Interviewer: The target is an HTH LytTR-type domain-containing protein from Bacillales: MRLIASQSYLTVTRVIKWNKQHYITNEHELYLYEEKIVTKMEQFLIEDVYDITYRPFSTEFGFLYLHTNRGVFPFRTKNKPYQFIEEYKGLRKNNE

The starting binder is an antibody Fv: VH: QVQLVQSGAEVKKPGASVKVSCKASGYTFTSYLIHWVRQAPGQGLEWMGRIHPRSGGTKYAPRLQDRVTMTRDTSTSTVYMELSSLRSEDTAVYYCARADGFNGIDYWGQGTTVTVSS VL: DVVMTQSPLSLPVTLGQPASISCKSSQSLKEPGLDGNLHWFQQRPGQSPRRLIYKISNRASGVPDRFSGSGSGTDFTLKISRVEAEDVGVYYCMQDLYYPHTFGQGTRLEIK

In silico complex, binder last:
Amino acid sequence: MRLIASQSYLTVTRVIKWNKQHYITNEHELYLYEEKIVTKMEQFLIEDVYDITYRPFSTEFGFLYLHTNRGVFPFRTKNKPYQFIEEYKGLRKNNE
Amino acid sequence: QVQLVQSGAEVKKPGASVKVSCKASGYTFTSYLIHWVRQAPGQGLEWMGRIHPRSGGTKYAPRLQDRVTMTRDTSTSTVYMELSSLRSEDTAVYYCARADGFNGIDYWGQGTTVTVSS
Amino acid sequence: DVVMTQSPLSLPVTLGQPASISCKSSQSLKEPGLDGNLHWFQQRPGQSPRRLIYKISNRASGVPDRFSGSGSGTDFTLKISRVEAEDVGVYYCMQDLYYPHTFGQGTRLEIK
Repeated sequence: MRLIASQSYLTVTRVIKWNKQHYITNEHELYLYEEKIVTKMEQFLIEDVYDITYRPFSTEFGFLYLHTNRGVFPFRTKNKPYQFIEEYKGLRKNNE
Repeated sequence: QVQLVQSGAEVKKPGASVKVSCKASGYTFTSYLIHWVRQAPGQGLEWMGRIHPRSGGTKYAPRLQDRVTMTRDTSTSTVYMELSSLRSEDTAVYYCARADGFNGIDYWGQGTTVTVSS
Repeated sequence: DVVMTQSPLSLPVTLGQPASISCKSSQSLKEPGLDGNLHWFQQRPGQSPRRLIYKISNRASGVPDRFSGSGSGTDFTLKISRVEAEDVGVYYCMQDLYYPHTFGQGTRLEIK
């Protein structure tokens, strides 16, 4: 299955060490394949993803949203995901 | 409780068509793929294709794509597989199977025997 | 098409002894984020297949812990630590990464 695009996203994990709270940021990838979007935790058939939207909250950071048959899935990004979204839209037109 | 209940056995002559139904219950019909898999007598499993019940979108095995059609009726939670221009080598048990997009096939129908003989 | 090759095709086992079934794919089933597209099904005599192991190593609900799966890339293994009479049947591996999806030929497990 051909990999079309990828988009980095962040997760934040709260960890307690020596009776203190710490926050660990991990980087993951969204992968856009011809028929699927793959995240760390989930896979989605392209047919099950109705839209991908982006809401910036600073010059670099924002949220990418997958609008799916299972609800909306947010992904915190540290760069603008416009190429990822554009490739997704191209796949939707071809798969229709 | 997830169930996939298929239509009854069929006997057909070469050149005819067969349409097998698979009625789903116990889950949200439009949220899972339905695959069709067949098994000739004494043989292994052959994937025929799958349908996405929400969109009606299909993928077929290239070997069968000219003869197989999969459709669905969301109002009855039923998937159909039609195989045309039947040959004796199409004699098999035909299974529908549910899958999610992440973990693969999780439930199978009871099977429908299709016999093609002159 | 990705060819899935199982060995052995026939596996007579003494009750209570371990069993091991190999499944090899003609091409890697490893892609970025997609490295679990190998599943195992059990078909008891006269029954439909049932899910046994999914995504290489996860036991399906109701499957005893004597069943385990492992492997990566092109080489995968199903193990039964102690074969019981109810384990008689045919075992199939399946890949669902590439179209068409393909099954191994099946391994017939019998009690000798």

Where do they meet?

Designer: The heavy chain's CDR-H2 meets the target's acidic helix residues E47 and D48, while CDR-H3 lies against strands at K36 and Q43. The light chain covers Y31, Y33 and V38 on the strands, plus loop residues M1 and E35.

The structures and binding outcomes described here are all computational predictions, not experimental measurements. Binder residues carry H: or L: and are numbered sequentially along each chain; target residues have no prefix.

Interviewer: What does H:F102L do in CDR-H3?

Designer: It ranks lower than the start, our initial reference. Phenylalanine rests against Q43, but the leucine variant cannot be placed reliably, so its contacts are unknown.

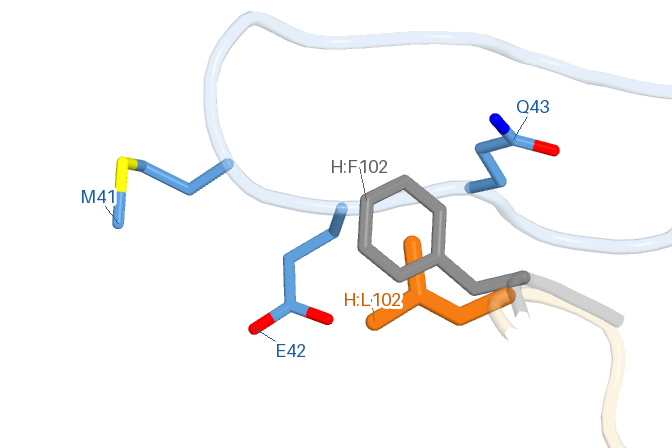
H:F102L near M41, E42 and Q43, with the old side chain gray, the new one orange and target residues blue. These views use one predicted model apiece and draw its polar contacts as dashes; a bond that most other predictions lack is treated as absent in the text.

Interviewer: And H:F102L/L:Y98A?

Designer: This is also predicted to bind worse. Alanine removes the CDR-L3 ring that lies against M1, but the pose is uncertain and its share of the loss unclear.

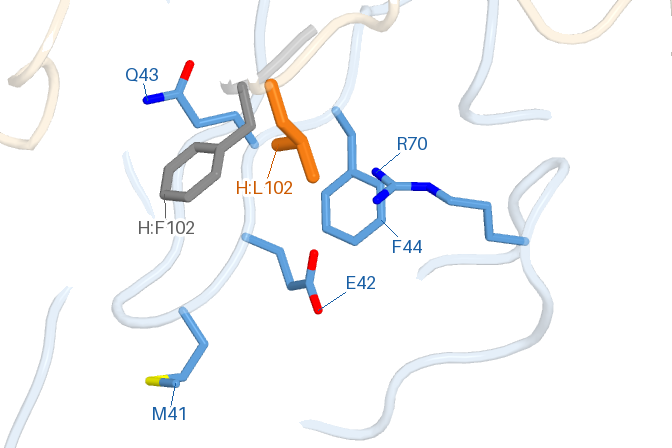
H:F102L beside M41, E42, Q43, F44 and R70.

Interviewer: What about H:R54V/H:F102L?

Designer: It ranks about level with the reference, which stays. Leucine keeps the Q43 contact, while valine gives up arginine's salt bridge to D48, hydrogen bond to the E47 backbone and packing against Y50. These contacts don't explain why the pair fares better than H:F102L alone.

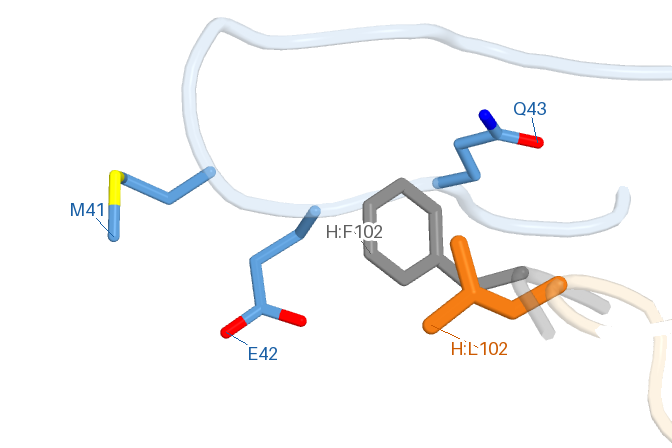
H:F102L with M41, E42 and Q43.

Interviewer: How does H:S55T fare in CDR-H2?

Designer: It is predicted to bind better and becomes the reference. Threonine keeps serine's hydrogen bond to E47 and also packs against that residue, probably thanks to its extra methyl group.

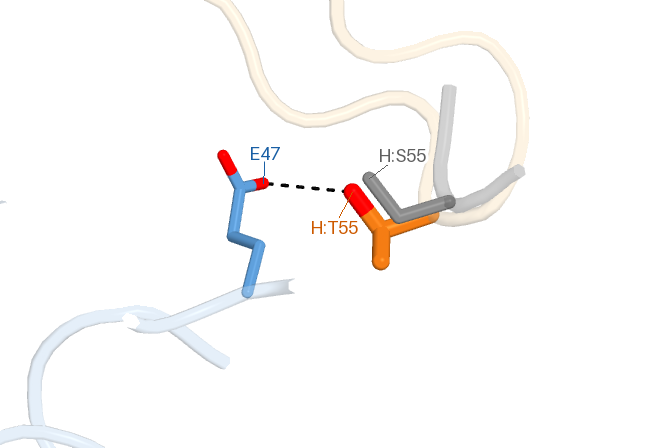
H:S55T beside E47.

Interviewer: And H:G101L in CDR-H3?

Designer: The rank hardly moves, so glycine stays. Where glycine only grazes K36 and Q43, leucine packs against Q43, F44 and L45, and L:P32 reaches L3. However, H:R50 loses its salt bridges to E35 and E47, which may cancel the gain.

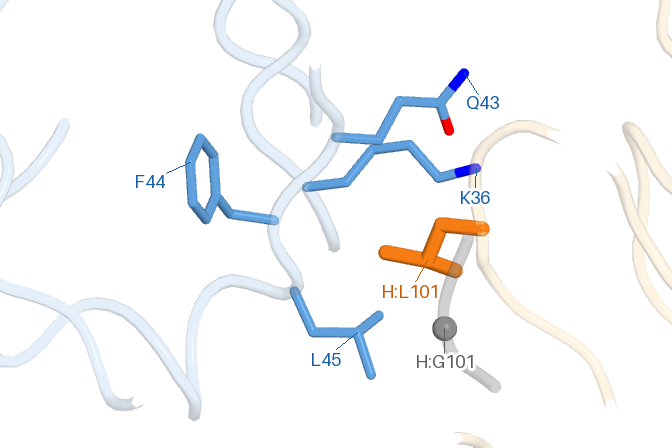
H:G101L among K36, Q43, F44 and L45.

Interviewer: What happens with L:P32W in CDR-L1?

Designer: Predicted binding is far worse. Proline sits against Y31, with its backbone hydrogen-bonded to Y33. The tryptophan variant has no dependable pose; perhaps the loop needs proline's compact, rigid ring.

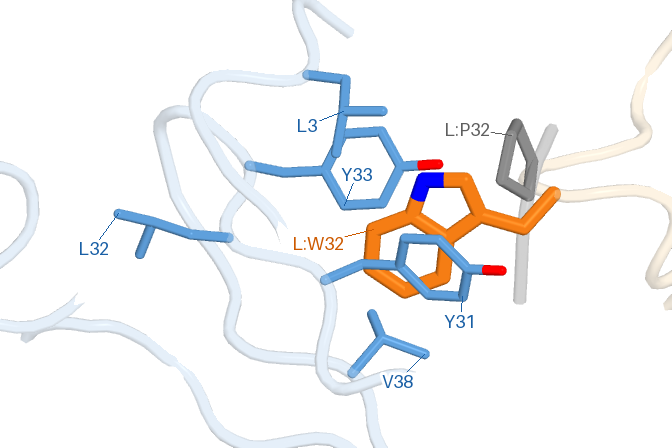
L:P32W laid onto the reference pose, near L3, Y31, Y33 and V38.

Interviewer: And H:L33P/L:P32V?

Designer: That ranks far lower, with no trustworthy placement. It replaces both the CDR-H1 leucine touching L45 and the proline against Y31. Either replacement could disturb its loop's shape.

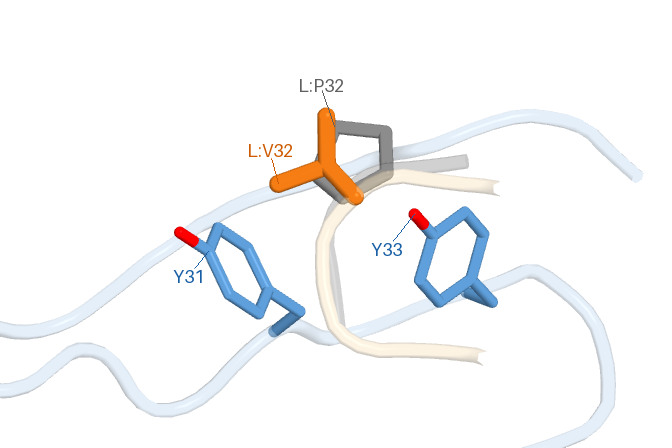
L:P32V beside Y31 and Y33.

Interviewer: What does H:F102S do?

Designer: It leaves the rank about the same and is not kept. Serine scarcely reaches Q43, which suggests that phenylalanine's packing there is dispensable.

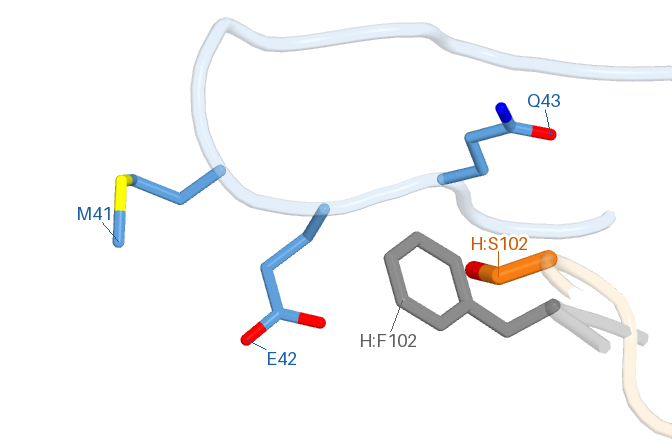
H:F102S near M41, E42 and Q43.

Interviewer: How about L:P32G/L:Y98W?

Designer: This variant is predicted to bind far worse. Its pose is too uncertain to show what becomes of the Y31, Y33 and M1 contacts. Glycine may loosen CDR-L1, consistent with the other losses of this proline, though tryptophan could contribute.

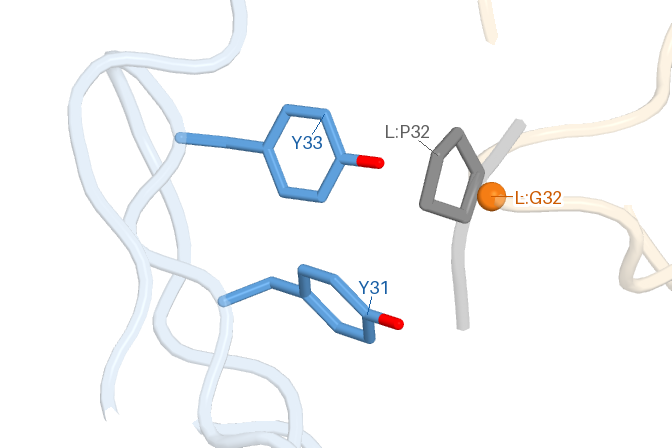
L:P32G laid onto the reference pose, beside Y31 and Y33.

Interviewer: And H:F102M/L:E31Q?

Designer: It ranks higher, and both replacements join H:S55T in the reference. Methionine maintains the packing at Q43. In CDR-L1, glutamate only brushes Y33, whereas glutamine packs against it and hydrogen-bonds to the M1 backbone. An amide can donate a hydrogen bond where a carboxylate cannot, which may help, but neither replacement is isolated.

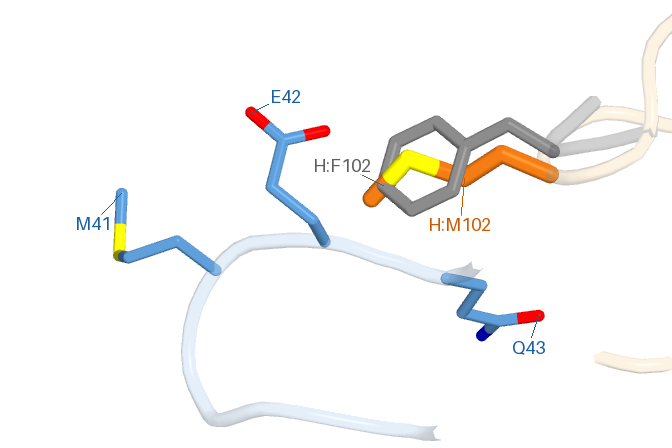
H:F102M with M41, E42 and Q43.

Interviewer: What comes of H:H52F/H:M102I/L:Y99L?

Designer: It ranks far lower, and the binder sits differently. H:52 moves from E47 and D48 to L3, I4 and A5; H:102 from Q43 to M1 and Y33; and L:99 from E35 to E27, H28 and E29. Phenylalanine cannot make histidine's hydrogen bond to D48, one possible cause among several.

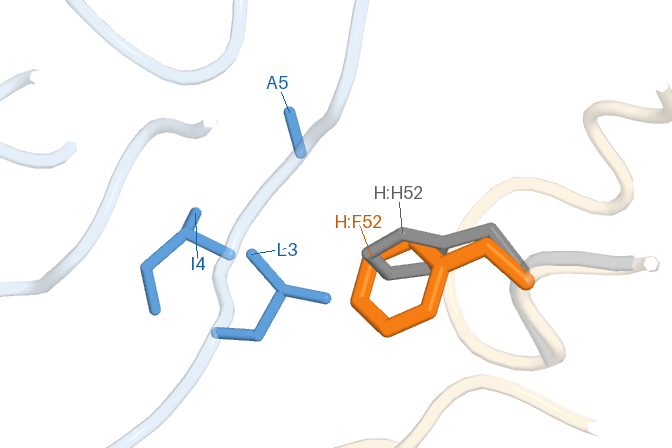
H:H52F near L3, I4 and A5, with the old binder laid onto the new pose.

Interviewer: And H:R54N by itself?

Designer: It is predicted to bind worse. The short, neutral asparagine just skims Y50, losing the D48 salt bridge and the bond to the E47 backbone. Arginine's reach and charge seem useful in this reference, although the level result for H:R54V/H:F102L shows that this is not universal.

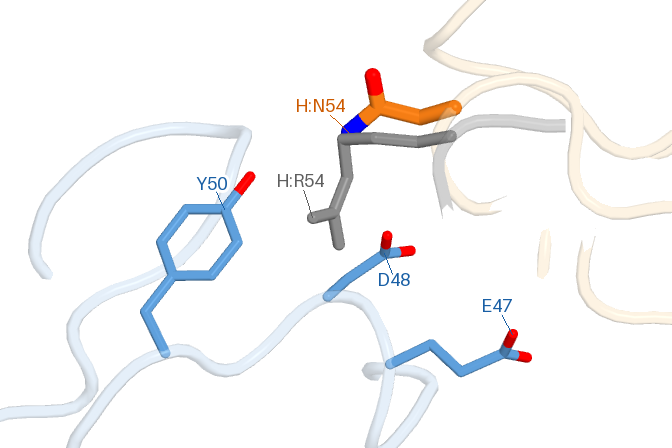
H:R54N beside E47, D48 and Y50.

Interviewer: What about L:G33A/L:N37V/L:Y98F?

Designer: The combination ranks lower. Alanine packs against Y31, which glycine hardly touches, but valine loses a faint K36 contact and phenylalanine has little hold on M1. L:Q31 also loses its bond to M1, so a looser grip on that terminus may be responsible.

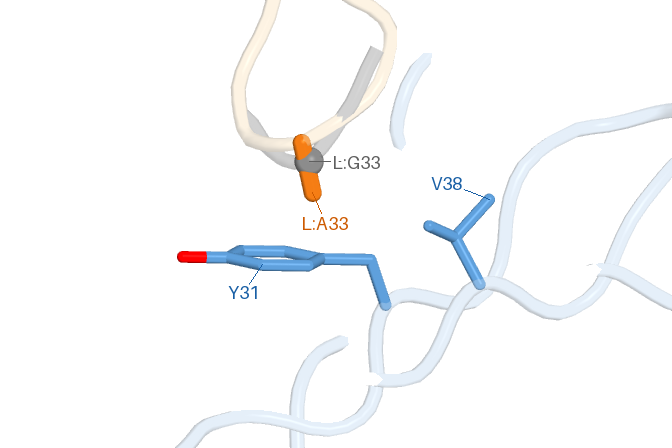
L:G33A near Y31 and V38.

Interviewer: And H:R54V/L:Q31M?

Designer: Predicted binding is worse. Valine makes none of arginine's contacts, and H:H52 stops packing against D48. Methionine lies against M1 and Y33 but lacks glutamine's hydrogen bond. Either polar loss could matter.

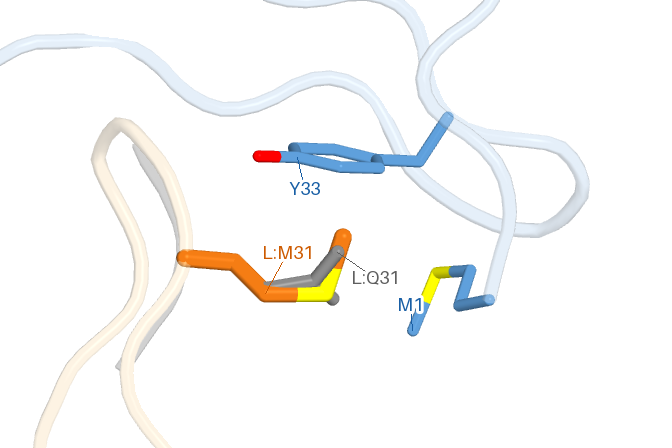
L:Q31M with M1 and Y33.

Interviewer: How does H:G57L/H:G101S/L:L34W do?

Designer: It ranks below the reference. Leucine reaches E47 and N95, serine bonds to Q43 where glycine bonds to K36, and tryptophan keeps V38 while trading Y33 for E42 and Q43. Elsewhere, H:R54 loses its D48 salt bridge, H:T55 swaps its E47 hydrogen bond for packing, and L:Q31 bonds to K36 instead of M1. The added bulk may displace useful polar contacts.

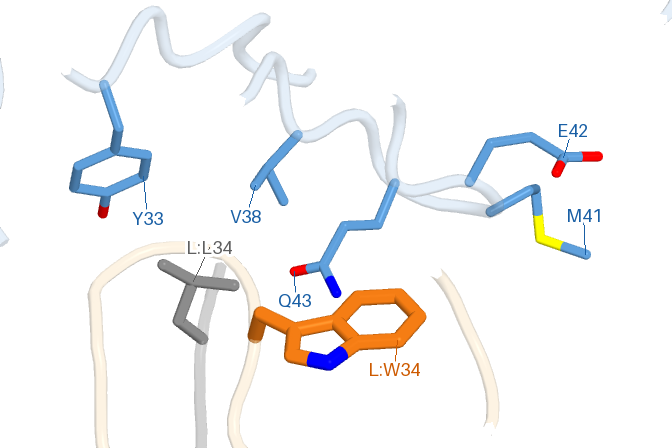
L:L34W among Y33, V38, M41, E42 and Q43.

Interviewer: What does H:G101L do in the current reference?

Designer: Here it is predicted to bind better, and it is kept. Glycine's backbone bond to K36 gives way to leucine's packing across Q43, F44 and L45, a largely hydrophobic stretch. Packing also appears between H:H52 and L45, H:T55 and E47, and L:P32 and L3. The same replacement is neutral without H:F102M/L:E31Q, possibly because there it costs H:R50 its salt bridges.

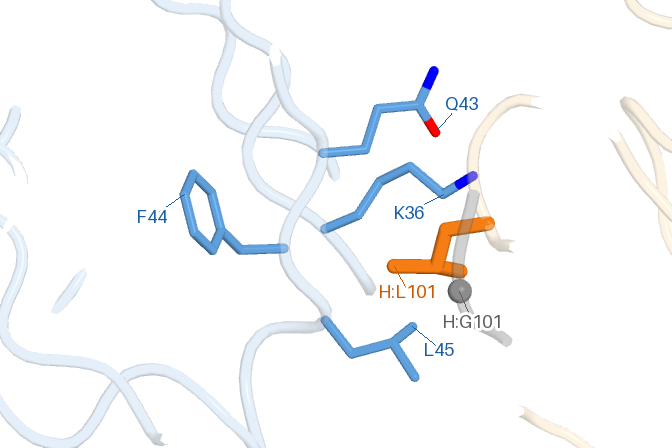
H:G101L beside K36, Q43, F44 and L45.

Interviewer: And H:S31N/H:H52Y/H:G57S?

Designer: This ranks higher and becomes the reference. Tyrosine preserves histidine's packing against L45, E47 and D48 and its hydrogen bond to D48. Serine at H:57 adds a hydrogen bond to E47, which glycine only grazes. H:31 has no lasting contact before or after, and H:L33 lets go of L45. The new hydroxyls plausibly suit the acidic patch, though the credit cannot be divided.

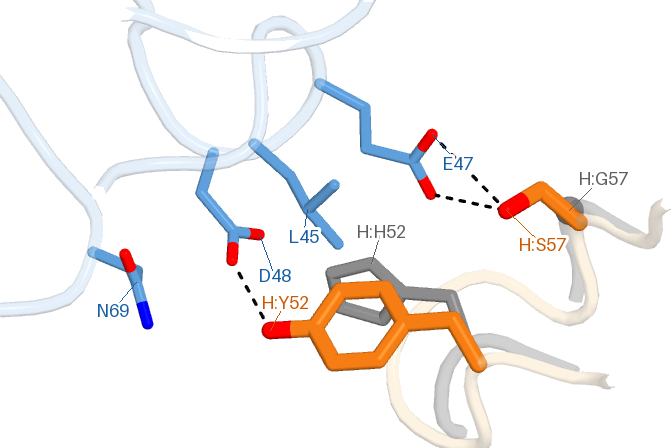
H:H52Y/H:G57S near L45, E47, D48 and N69.

Interviewer: Which design ranks highest overall?

Designer: That one, which is predicted to bind far better than the start and has a confidently modelled interface. It carries H:S31N/H:H52Y/H:S55T/H:G57S/H:G101L/H:F102M/L:E31Q: VH: QVQLVQSGAEVKKPGASVKVSCKASGYTFTNYLIHWVRQAPGQGLEWMGRIYPRTGSTKYAPRLQDRVTMTRDTSTSTVYMELSSLRSEDTAVYYCARADLMNGIDYWGQGTTVTVSS VL: DVVMTQSPLSLPVTLGQPASISCKSSQSLKQPGLDGNLHWFQQRPGQSPRRLIYKISNRASGVPDRFSGSGSGTDFTLKISRVEAEDVGVYYCMQDLYYPHTFGQGTRLEIK

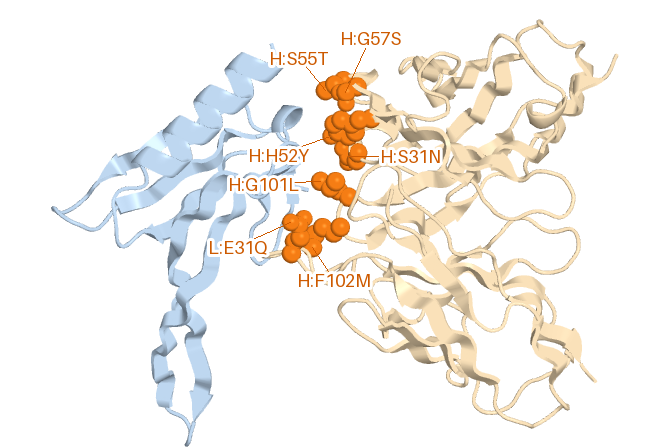
The final complex, with the target pale blue, the binder pale orange and side chains that differ from the start as orange spheres.

Interviewer: So what does this target want from a binder?

Designer: The predictions favor hydrogen-bond donors and positive charge at its acidic residues: H:Y52 and H:R54 at D48, H:T55 and H:S57 at E47, and H:R50 and L:Y99 at E35. Along M41 to L45 they favor nonpolar packing from H:L101 and H:M102, though leucine's benefit depends on context and H:102 follows no simple size rule. The light chain does best with L:P32 against Y31, L:L34 against Y33 and V38, and the amide of L:Q31 and ring of L:Y98 at M1.

Above all, the predictions argue against replacing L:P32, since every variant without it ranks far lower. They also generally disfavor trading polar contacts at E47, D48 or M1 for nonpolar bulk.